Scientist: The target is an amidohydrolase family protein from Streptomyces, possibly just one domain of it: MPYVDQVALDFPDLTIVCGHIGYPWTTEMIAVADKHANVYIDTSAYTARRYPRELVDYLRGRGRRKVLFGSNYPMITPGQALEHLGELGLDEETTELFLSGNARRVFSL

The starting minibinder is: SAAEARRILKAAIELEPYLVKEFNKLADDGHPELAPVKSEVTVIDTEKERIFKISIELRGGDEFPILLIQKKN

The two are predicted to dock like this:
């Protein structure tokens, strides 16, 4: 995803949210999100069992303020998107950031 | 500013065909569910922000969105 990397460089005041867990470019999207303060990833269209392991590791670690929970309704209802969240192994603070805090900070909610 | 919003819109309009091309490469390389069936750029304008949404609908039923969010201070 070098084009997203360039947009992040050209527009430092722009917030960029990359949906669909970054799939099929998850590795590259994690690198771009980790490199740029203004780039984020959301988990739209996926349940927690389908999250790539590298994304879960990023969310559990230094990416805990970079990954947003999303349902991409109507593809998945919020209930389906919440299934198996306990399998991610997140502590309470990371869970709050993932489910709500990151999105409130990124969007003007 | 209006000038900055036009620059961001140009970037969104250029990103759309780039994504369509990348998804077509994946579909041709054994992932037919990732073939794009529709794409669009939409703008959501509120008091606090302007959101440029690039959305690709895929043959498998998934949507791939990118949001470019311009804050209005």
């Amino acid at each position: 995803m070098p084009y997203v990397d360039q947009v992040a460089l050209d527009f430092p005041d722009l917030t960029i949210v990359c949906g669909h867990i970054g799939y099929p470019w998850t590795t590259e999207m994690i690198a771009v999100a980790d490199k740029h303060a203004n780039v984020y990833i959301d988990t739209s269209a996926y349940t927690a069992r389908r999250y790539p392991r590298e994304l879960v590791d990023y969310l559990r670690g230094r990416g805990r303020r970079k990954v947003l929970f999303g349902s991409n309704y109507p593809m998945i209802t919020p209930g389906q998107a919440l299934e198996h969240l306990g399998e991610l192994g997140l502590d309470e603070e990371t869970t709050e950031l993932f489910l709500s805090g990151n999105a409130r900070r990124v969007f003007s909610l | 500013s209006a000038a900055e919003a036009r620059r961001i819109l140009k970037a969104a309009i250029e990103l759309e065909p780039y994504l369509v091309k990348e998804f077509n490469k994946l579909a041709d390389d054994g992932h037919p569910e990732l073939a794009p069936v529709k794409s669009e750029v939409t703008v959501i304008d509120t008091e606090k922000e302007r959101i440029f949404k690039i959305s690709i609908e895929l043959r498998g039923g998934d949507e791939f969105p990118i949001l470019l969010i311009q804050k209005k201070n």

Colleague: All structures and binding effects here are predictions, not measurements.

Scientist: What do I8T and A11Y do in the binder's first helix?

Colleague: They are expected to hurt, so the starting design remains the incumbent. Ile8 rests against the target's Phe11 and Leu14, while the smaller, more polar threonine reaches only Leu14. Tyr11 keeps alanine's contact with target Phe11 and adds Val7, apparently without making up the difference. Hydrogen bonds to the target's His20 and Ser108 backbone also disappear.

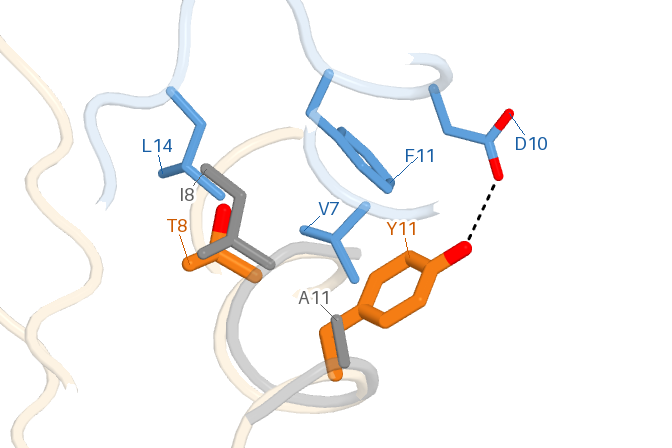
A11Y and I8T near target Val7, Phe11 and Leu14, with old side chains gray, new ones orange and target residues blue. These views use one predicted model apiece and draw its polar contacts as dashes; the text counts only contacts that most of the models share.

Scientist: How about F23W in that helix, with I51M in the second strand?

Colleague: The pair ranks lower and is dropped. Met51 touches target Phe107 just as isoleucine does. Tryptophan keeps the target's Pro24 and Trp25 and adds Tyr23, but binder Leu26 and Phe64 come away from Trp25. The larger ring may displace its neighbors.

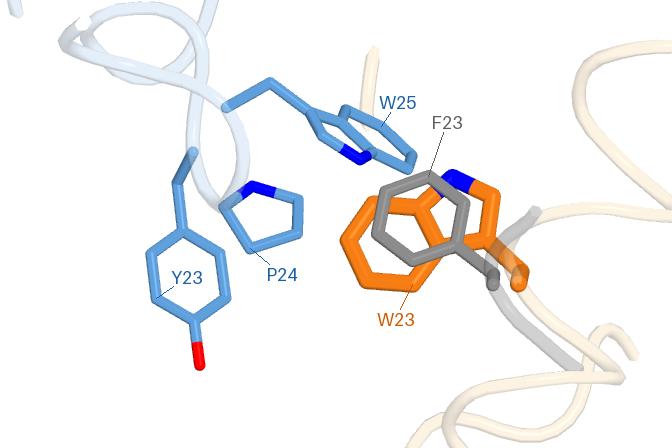
F23W beside target Tyr23, Pro24 and Trp25.

Scientist: And L34Y in a loop, with L68R in the third strand?

Colleague: That is a far poorer predicted binder. In the incumbent, Leu34 lies against target Tyr23 and Pro24, and Leu68 against target Leu14 and Ile16. The variant cannot be placed reliably, so its contacts are unknown. Putting a charge on that hydrophobic patch is one plausible cost.

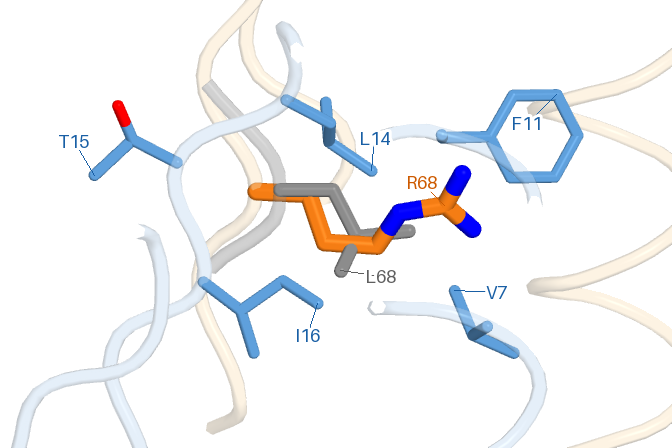
L68R with target Val7, Phe11, Leu14 and Ile16.

Scientist: What comes of Y18W and F23L in the helix, plus I66L in the third strand?

Colleague: This design is predicted to bind more tightly and becomes the incumbent. Trp18 spreads over the target's Met1, Pro2 and Tyr3, where tyrosine misses Pro2. Leu23 holds target Pro24 and Trp25 with less bulk, and Leu66 settles against target Ile16 and Cys18, which isoleucine only grazes. Binder Leu19 also reaches Trp25, and Glu63 gains a backbone hydrogen bond to target His20. A closer hydrophobic fit seems likely, though no single substitution can take the credit.

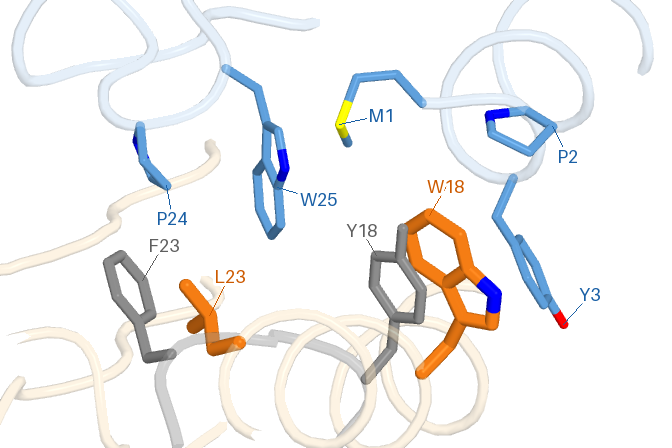
Y18W and F23L with target Met1, Pro2, Tyr3, Pro24 and Trp25.

Scientist: From there, what about E63K and F64Y in the third strand?

Colleague: They are computed to be unfavorable and are not kept. Lys63 only brushes target His20, losing the backbone hydrogen bond that Glu63 makes. Tyr64 stays on target Tyr23 and Trp25 but leaves Pro24. Either the reversed charge or the added hydroxyl could unsettle this stretch.

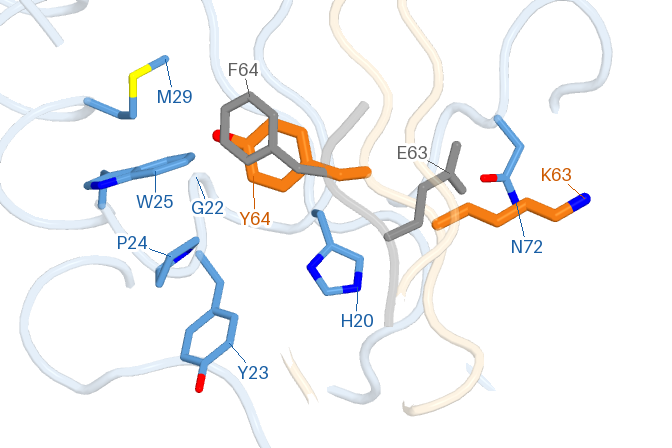
F64Y and E63K near target His20, Tyr23, Pro24 and Trp25.

Scientist: How does the round with E49N in the second strand and P65V in the third go?

Colleague: It ranks higher, and both substitutions carry forward. Asn49 hydrogen-bonds to the backbone of target Phe107, where glutamate merely leans on that residue. Val65 keeps proline's backbone pairing with target Gly19 and its contact with His20, and valine generally suits a strand better. Binder Asp62 gives up a hydrogen bond to His20, gains a salt bridge with target Arg50, and joins Leu58 against target Tyr23. Either substitution could be responsible.

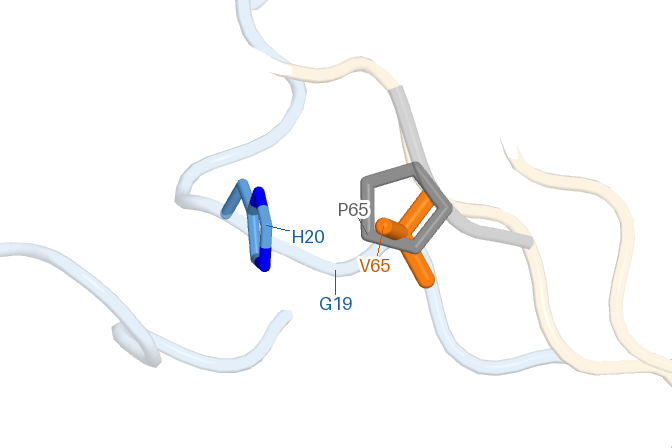
P65V beside target Gly19 and His20.

Scientist: What about R7L, E14N and L19V, all in the helix?

Colleague: Predicted binding is about the same, so the incumbent stays. Leu7 takes over arginine's contact with target Phe11, and Val19 still reaches target Trp25. Asn14 loses glutamate's hydrogen bond to target Tyr3, which suggests that bond is worth little.

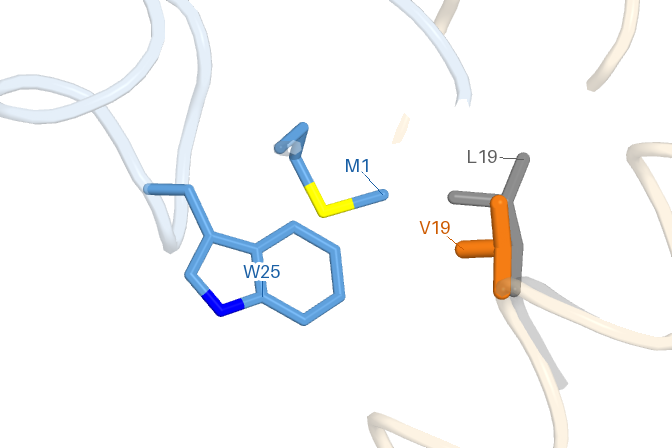
L19V with target Met1 and Trp25.

Scientist: Suppose L23Y in the helix, L34Y in the loop and N49A in the second strand come together.

Colleague: They are expected to hurt badly. The tyrosine at 23 keeps leucine's contacts and adds a hydrogen bond to the backbone of the target's Tyr23. However, Tyr34 loses target Pro24, Ala49 loses the bond to target Phe107, and binder Leu58 and Asp62 leave target Tyr23. Two new rings may overcrowd that loop.

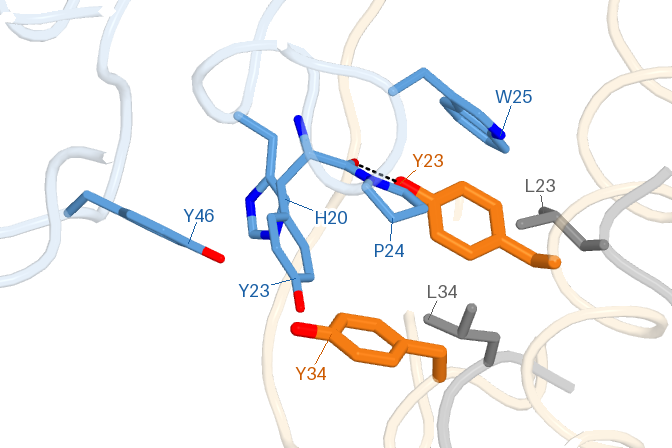
L23Y and L34Y around target Tyr23, Pro24 and Trp25.

Scientist: And E4Q, E14Q and L23V along the helix?

Colleague: They are computed to be roughly neutral and are left behind. Position 4 skims target Phe11 either way, and Gln14 lacks the bond to target Tyr3. The shorter Val23 keeps target Trp25 but not Pro24, which binder Leu26 and Phe64 now cover, perhaps compensating.

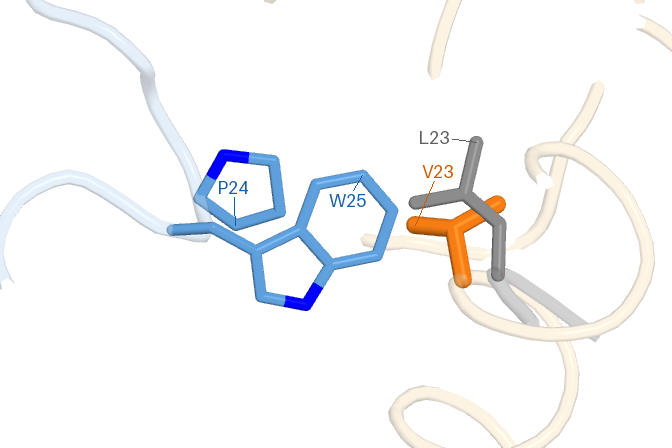
L23V next to target Pro24 and Trp25.

Scientist: What if those first two positions take E4T and E14L instead?

Colleague: The design ranks about level, leaving the incumbent in place. Neither new side chain touches the target consistently, so the light contact with its Phe11 and the hydrogen bond to its Tyr3 both look dispensable.

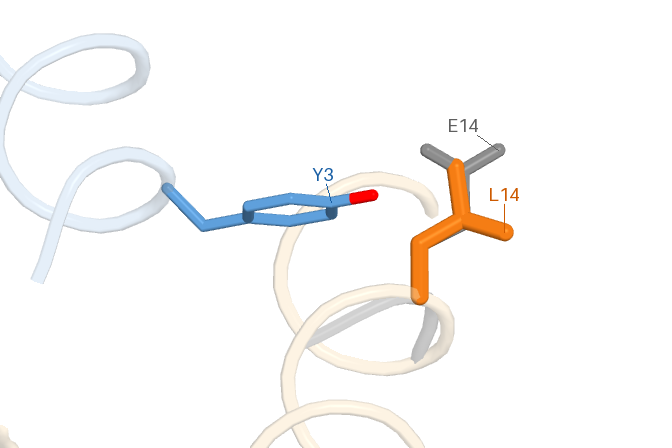
E14L with target Tyr3.

Scientist: How do L23F in the helix, P36I in the loop and D62P in the third strand fare?

Colleague: That variant is predicted to bind more weakly. Phe23 touches the same residues as leucine, and position 36 stays off the interface. Pro62 gains a backbone hydrogen bond to target His20 and contacts with Ala45 and Tyr46, but has no charge to pair with Arg50. Binder Glu63 also loses His20. Those losses may outweigh the gains.

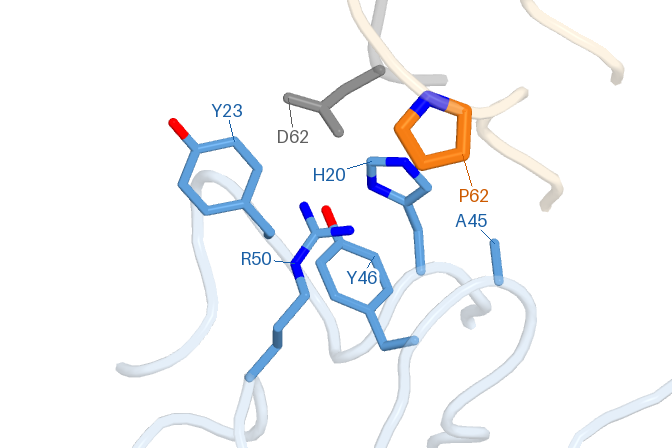
D62P among target His20, Tyr23, Ala45, Tyr46 and Arg50.

Scientist: What about three neighbors in the third strand, L66I, L67F and L68A?

Colleague: They are computed to be strongly unfavorable. Ile66 keeps only target Cys18 and Ala68 only target Leu14, so both abandon Ile16. Phe67 preserves the backbone pairing with target Val17 and reaches Phe107, but binder Asp62 loses its salt bridge. Strand pairing seems to need well-fitted side chains around it.

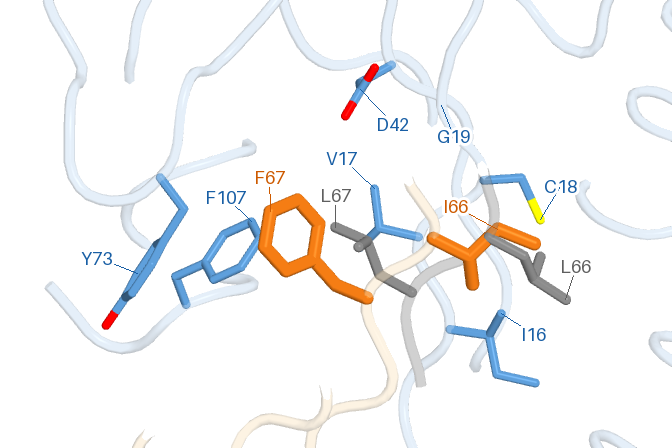
L67F and L66I with target Ile16, Val17, Cys18 and Phe107.

Scientist: And I44E in the first strand, with E63D and V65Y in the third?

Colleague: The result is a poorer predicted binder. Position 44 has no lasting target contact either way, and Asp63 behaves like glutamate. Tyr65 keeps valine's contacts and adds hydrogen bonds to target Asp42 and Ser44, yet the bridge to target Arg50 goes, as does Leu66's contact with target Ile16. Making room for the ring may cost more than it returns.

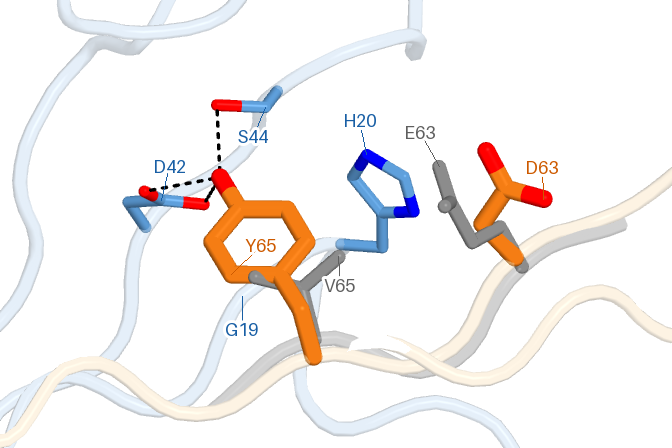
V65Y and E63D near target Gly19, His20, Asp42 and Ser44.

Scientist: What happens with E22A in the helix and K71Y in the third strand?

Colleague: Little change is expected, and neither is adopted. Ala22 still touches target Trp25. Lys71 hydrogen-bonds to the target's Ser108 and the backbones of Arg105 and Val106, while tyrosine bonds to and lies against Val106 and Thr15. It looks like an even trade.

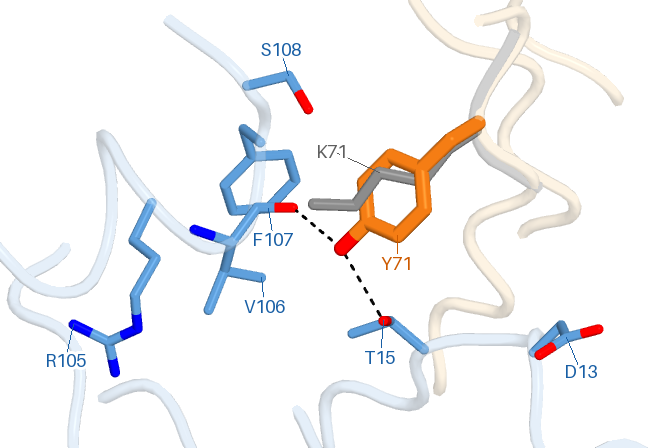
K71Y with target Thr15, Arg105, Val106 and Ser108.

Scientist: How about L23R in the helix with L67V in the third strand?

Colleague: That design ranks far lower. Arg23 hydrogen-bonds to the backbone of target Tyr23 but gives up leucine's hold on Pro24 and Trp25, and binder Leu19 leaves Trp25 too. Val67 keeps its backbone bond to target Val17 but no longer nestles against it. Losing nonpolar contact at both sites probably explains the drop.

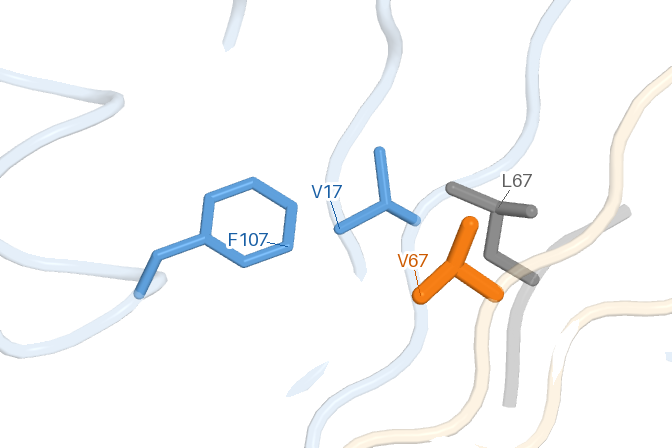
L67V beside target Val17 and Phe107.

Scientist: What do R7M and E22D in the helix do alongside E63Q in the third strand?

Colleague: They make a comparable predicted binder, and the incumbent holds. Met7 still covers target Phe11, and Asp22 keeps target Trp25 while adding a hydrogen bond to Tyr3. Gln63 touches target His20 without the backbone bond, and binder Trp18 slips off target Met1 and Pro2. Gains and losses appear to cancel.

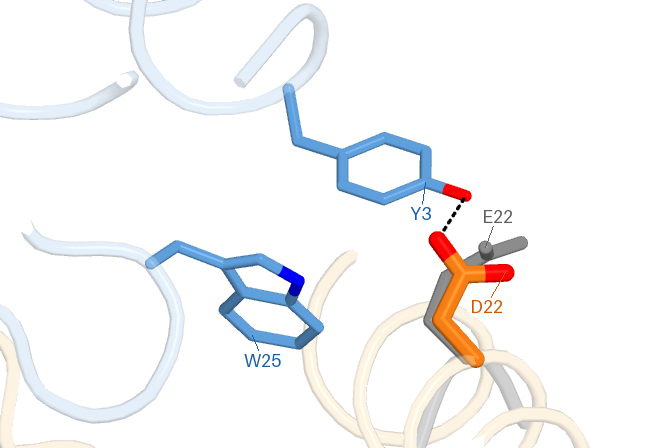
E22D with target Tyr3 and Trp25.

Scientist: And W18Y in the helix, A35L in the loop and V65F in the third strand?

Colleague: Together they are expected to hurt. Tyr18 retains only target Tyr3, and position 35 remains out of contact. Phe65 extends to target Asp42 and Ser44, while binder Asp62 loses target Arg50 and Tyr23. The salt bridge also vanishes with tyrosine at 65, hinting that a ring there shifts the strand.

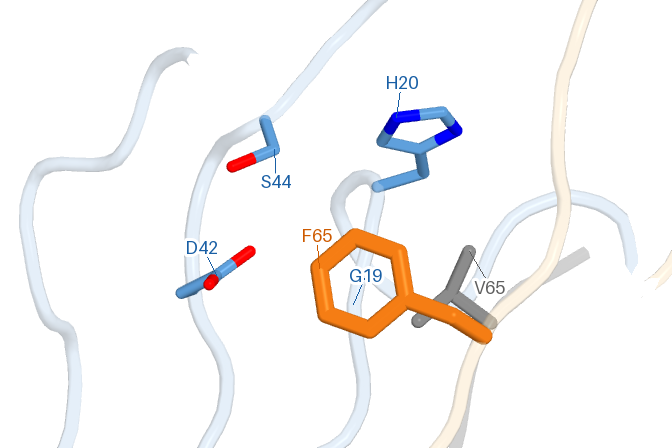
V65F near target Gly19, His20, Asp42 and Ser44.

Scientist: What about L15Q in the helix and L58I in the second strand?

Colleague: The variant is predicted to bind much more weakly. The contacts do not explain that well: Gln15 keeps target Tyr3 and adds Val7, and Ile58 still meets target Tyr23. Burying a polar amide in place of leucine may be costly, though the branching of Ile58 could also matter.

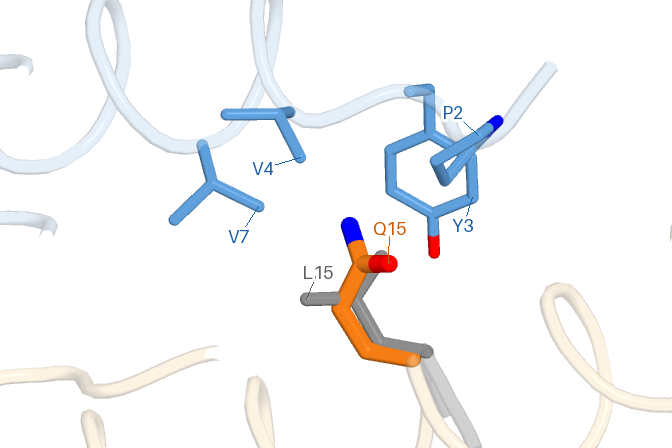
L15Q among target Pro2, Tyr3, Val4 and Val7.

Scientist: How do L19F and E22A in the helix fare with K71R in the third strand?

Colleague: They rank about even with the incumbent and are not retained. Phe19 adds target Met1 to its contact with Trp25, which Ala22 also still touches. Arg71 keeps the hydrogen bond to target Ser108 but loses those to the Arg105 and Val106 backbones, perhaps offsetting the extra packing.

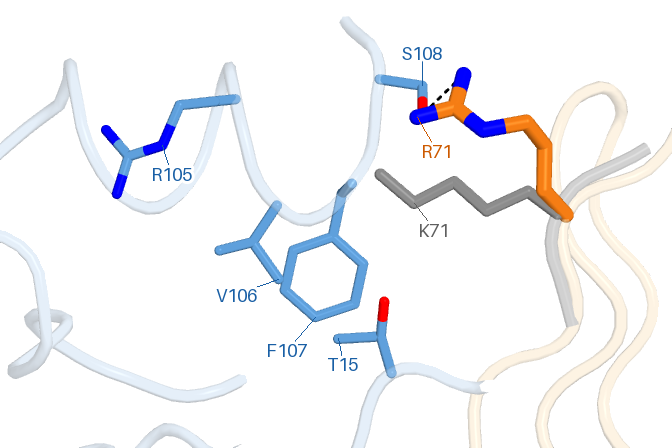
K71R with target Arg105, Val106 and Ser108.

Scientist: Which design comes out best overall?

Colleague: The incumbent from the sixth round, carrying Y18W, F23L, E49N, P65V and I66L. It is a far better predicted binder than the start, and its interface is modelled with confidence. Its sequence is: SAAEARRILKAAIELEPWLVKELNKLADDGHPELAPVKSEVTVIDTEKNRIFKISIELRGGDEFVLLLIQKKN

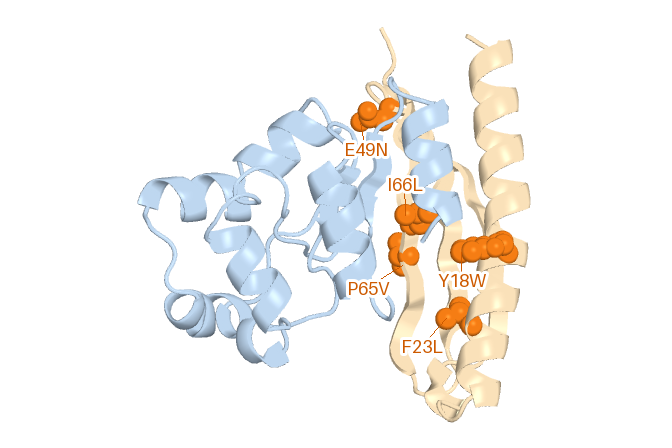
The final complex, with the target pale blue, the binder pale orange and side chains that differ from the start as orange spheres.

Scientist: So what does this target want from a binder?

Colleague: The predictions favor a strand whose positions 65, 67 and 69 pair with the target's backbone at Gly19, Val17 and Thr15. They prefer valine to a ring at 65, and leucines at 66 through 68 to cover the target's Leu14, Ile16, Val17 and Cys18.

Along the helix, they favor hydrophobic side chains: Ile8 against target Phe11 and Leu14, Leu15 against target Tyr3, and a broad tryptophan at 18 over the target's first residues. The target's loop from Tyr23 to Trp25 seems best served by modest aliphatic residues, leucine or valine at binder position 23 and leucine at 34. The favored polar contacts are Asp62 with target Arg50, the Glu63 backbone with target His20, and Asn49 with the backbone of target Phe107. Binder positions 4, 7, 14, 19, 22 and 71 tolerate the replacements tried.

Because the substitutions come in groups, each preference is an inference. With that caution, the predictions argue against polar or charged residues at 8, 15, 23 and 68, aromatic bulk at 23, 34 and 65, and shortening the strand's leucines, even when the change brings a new contact.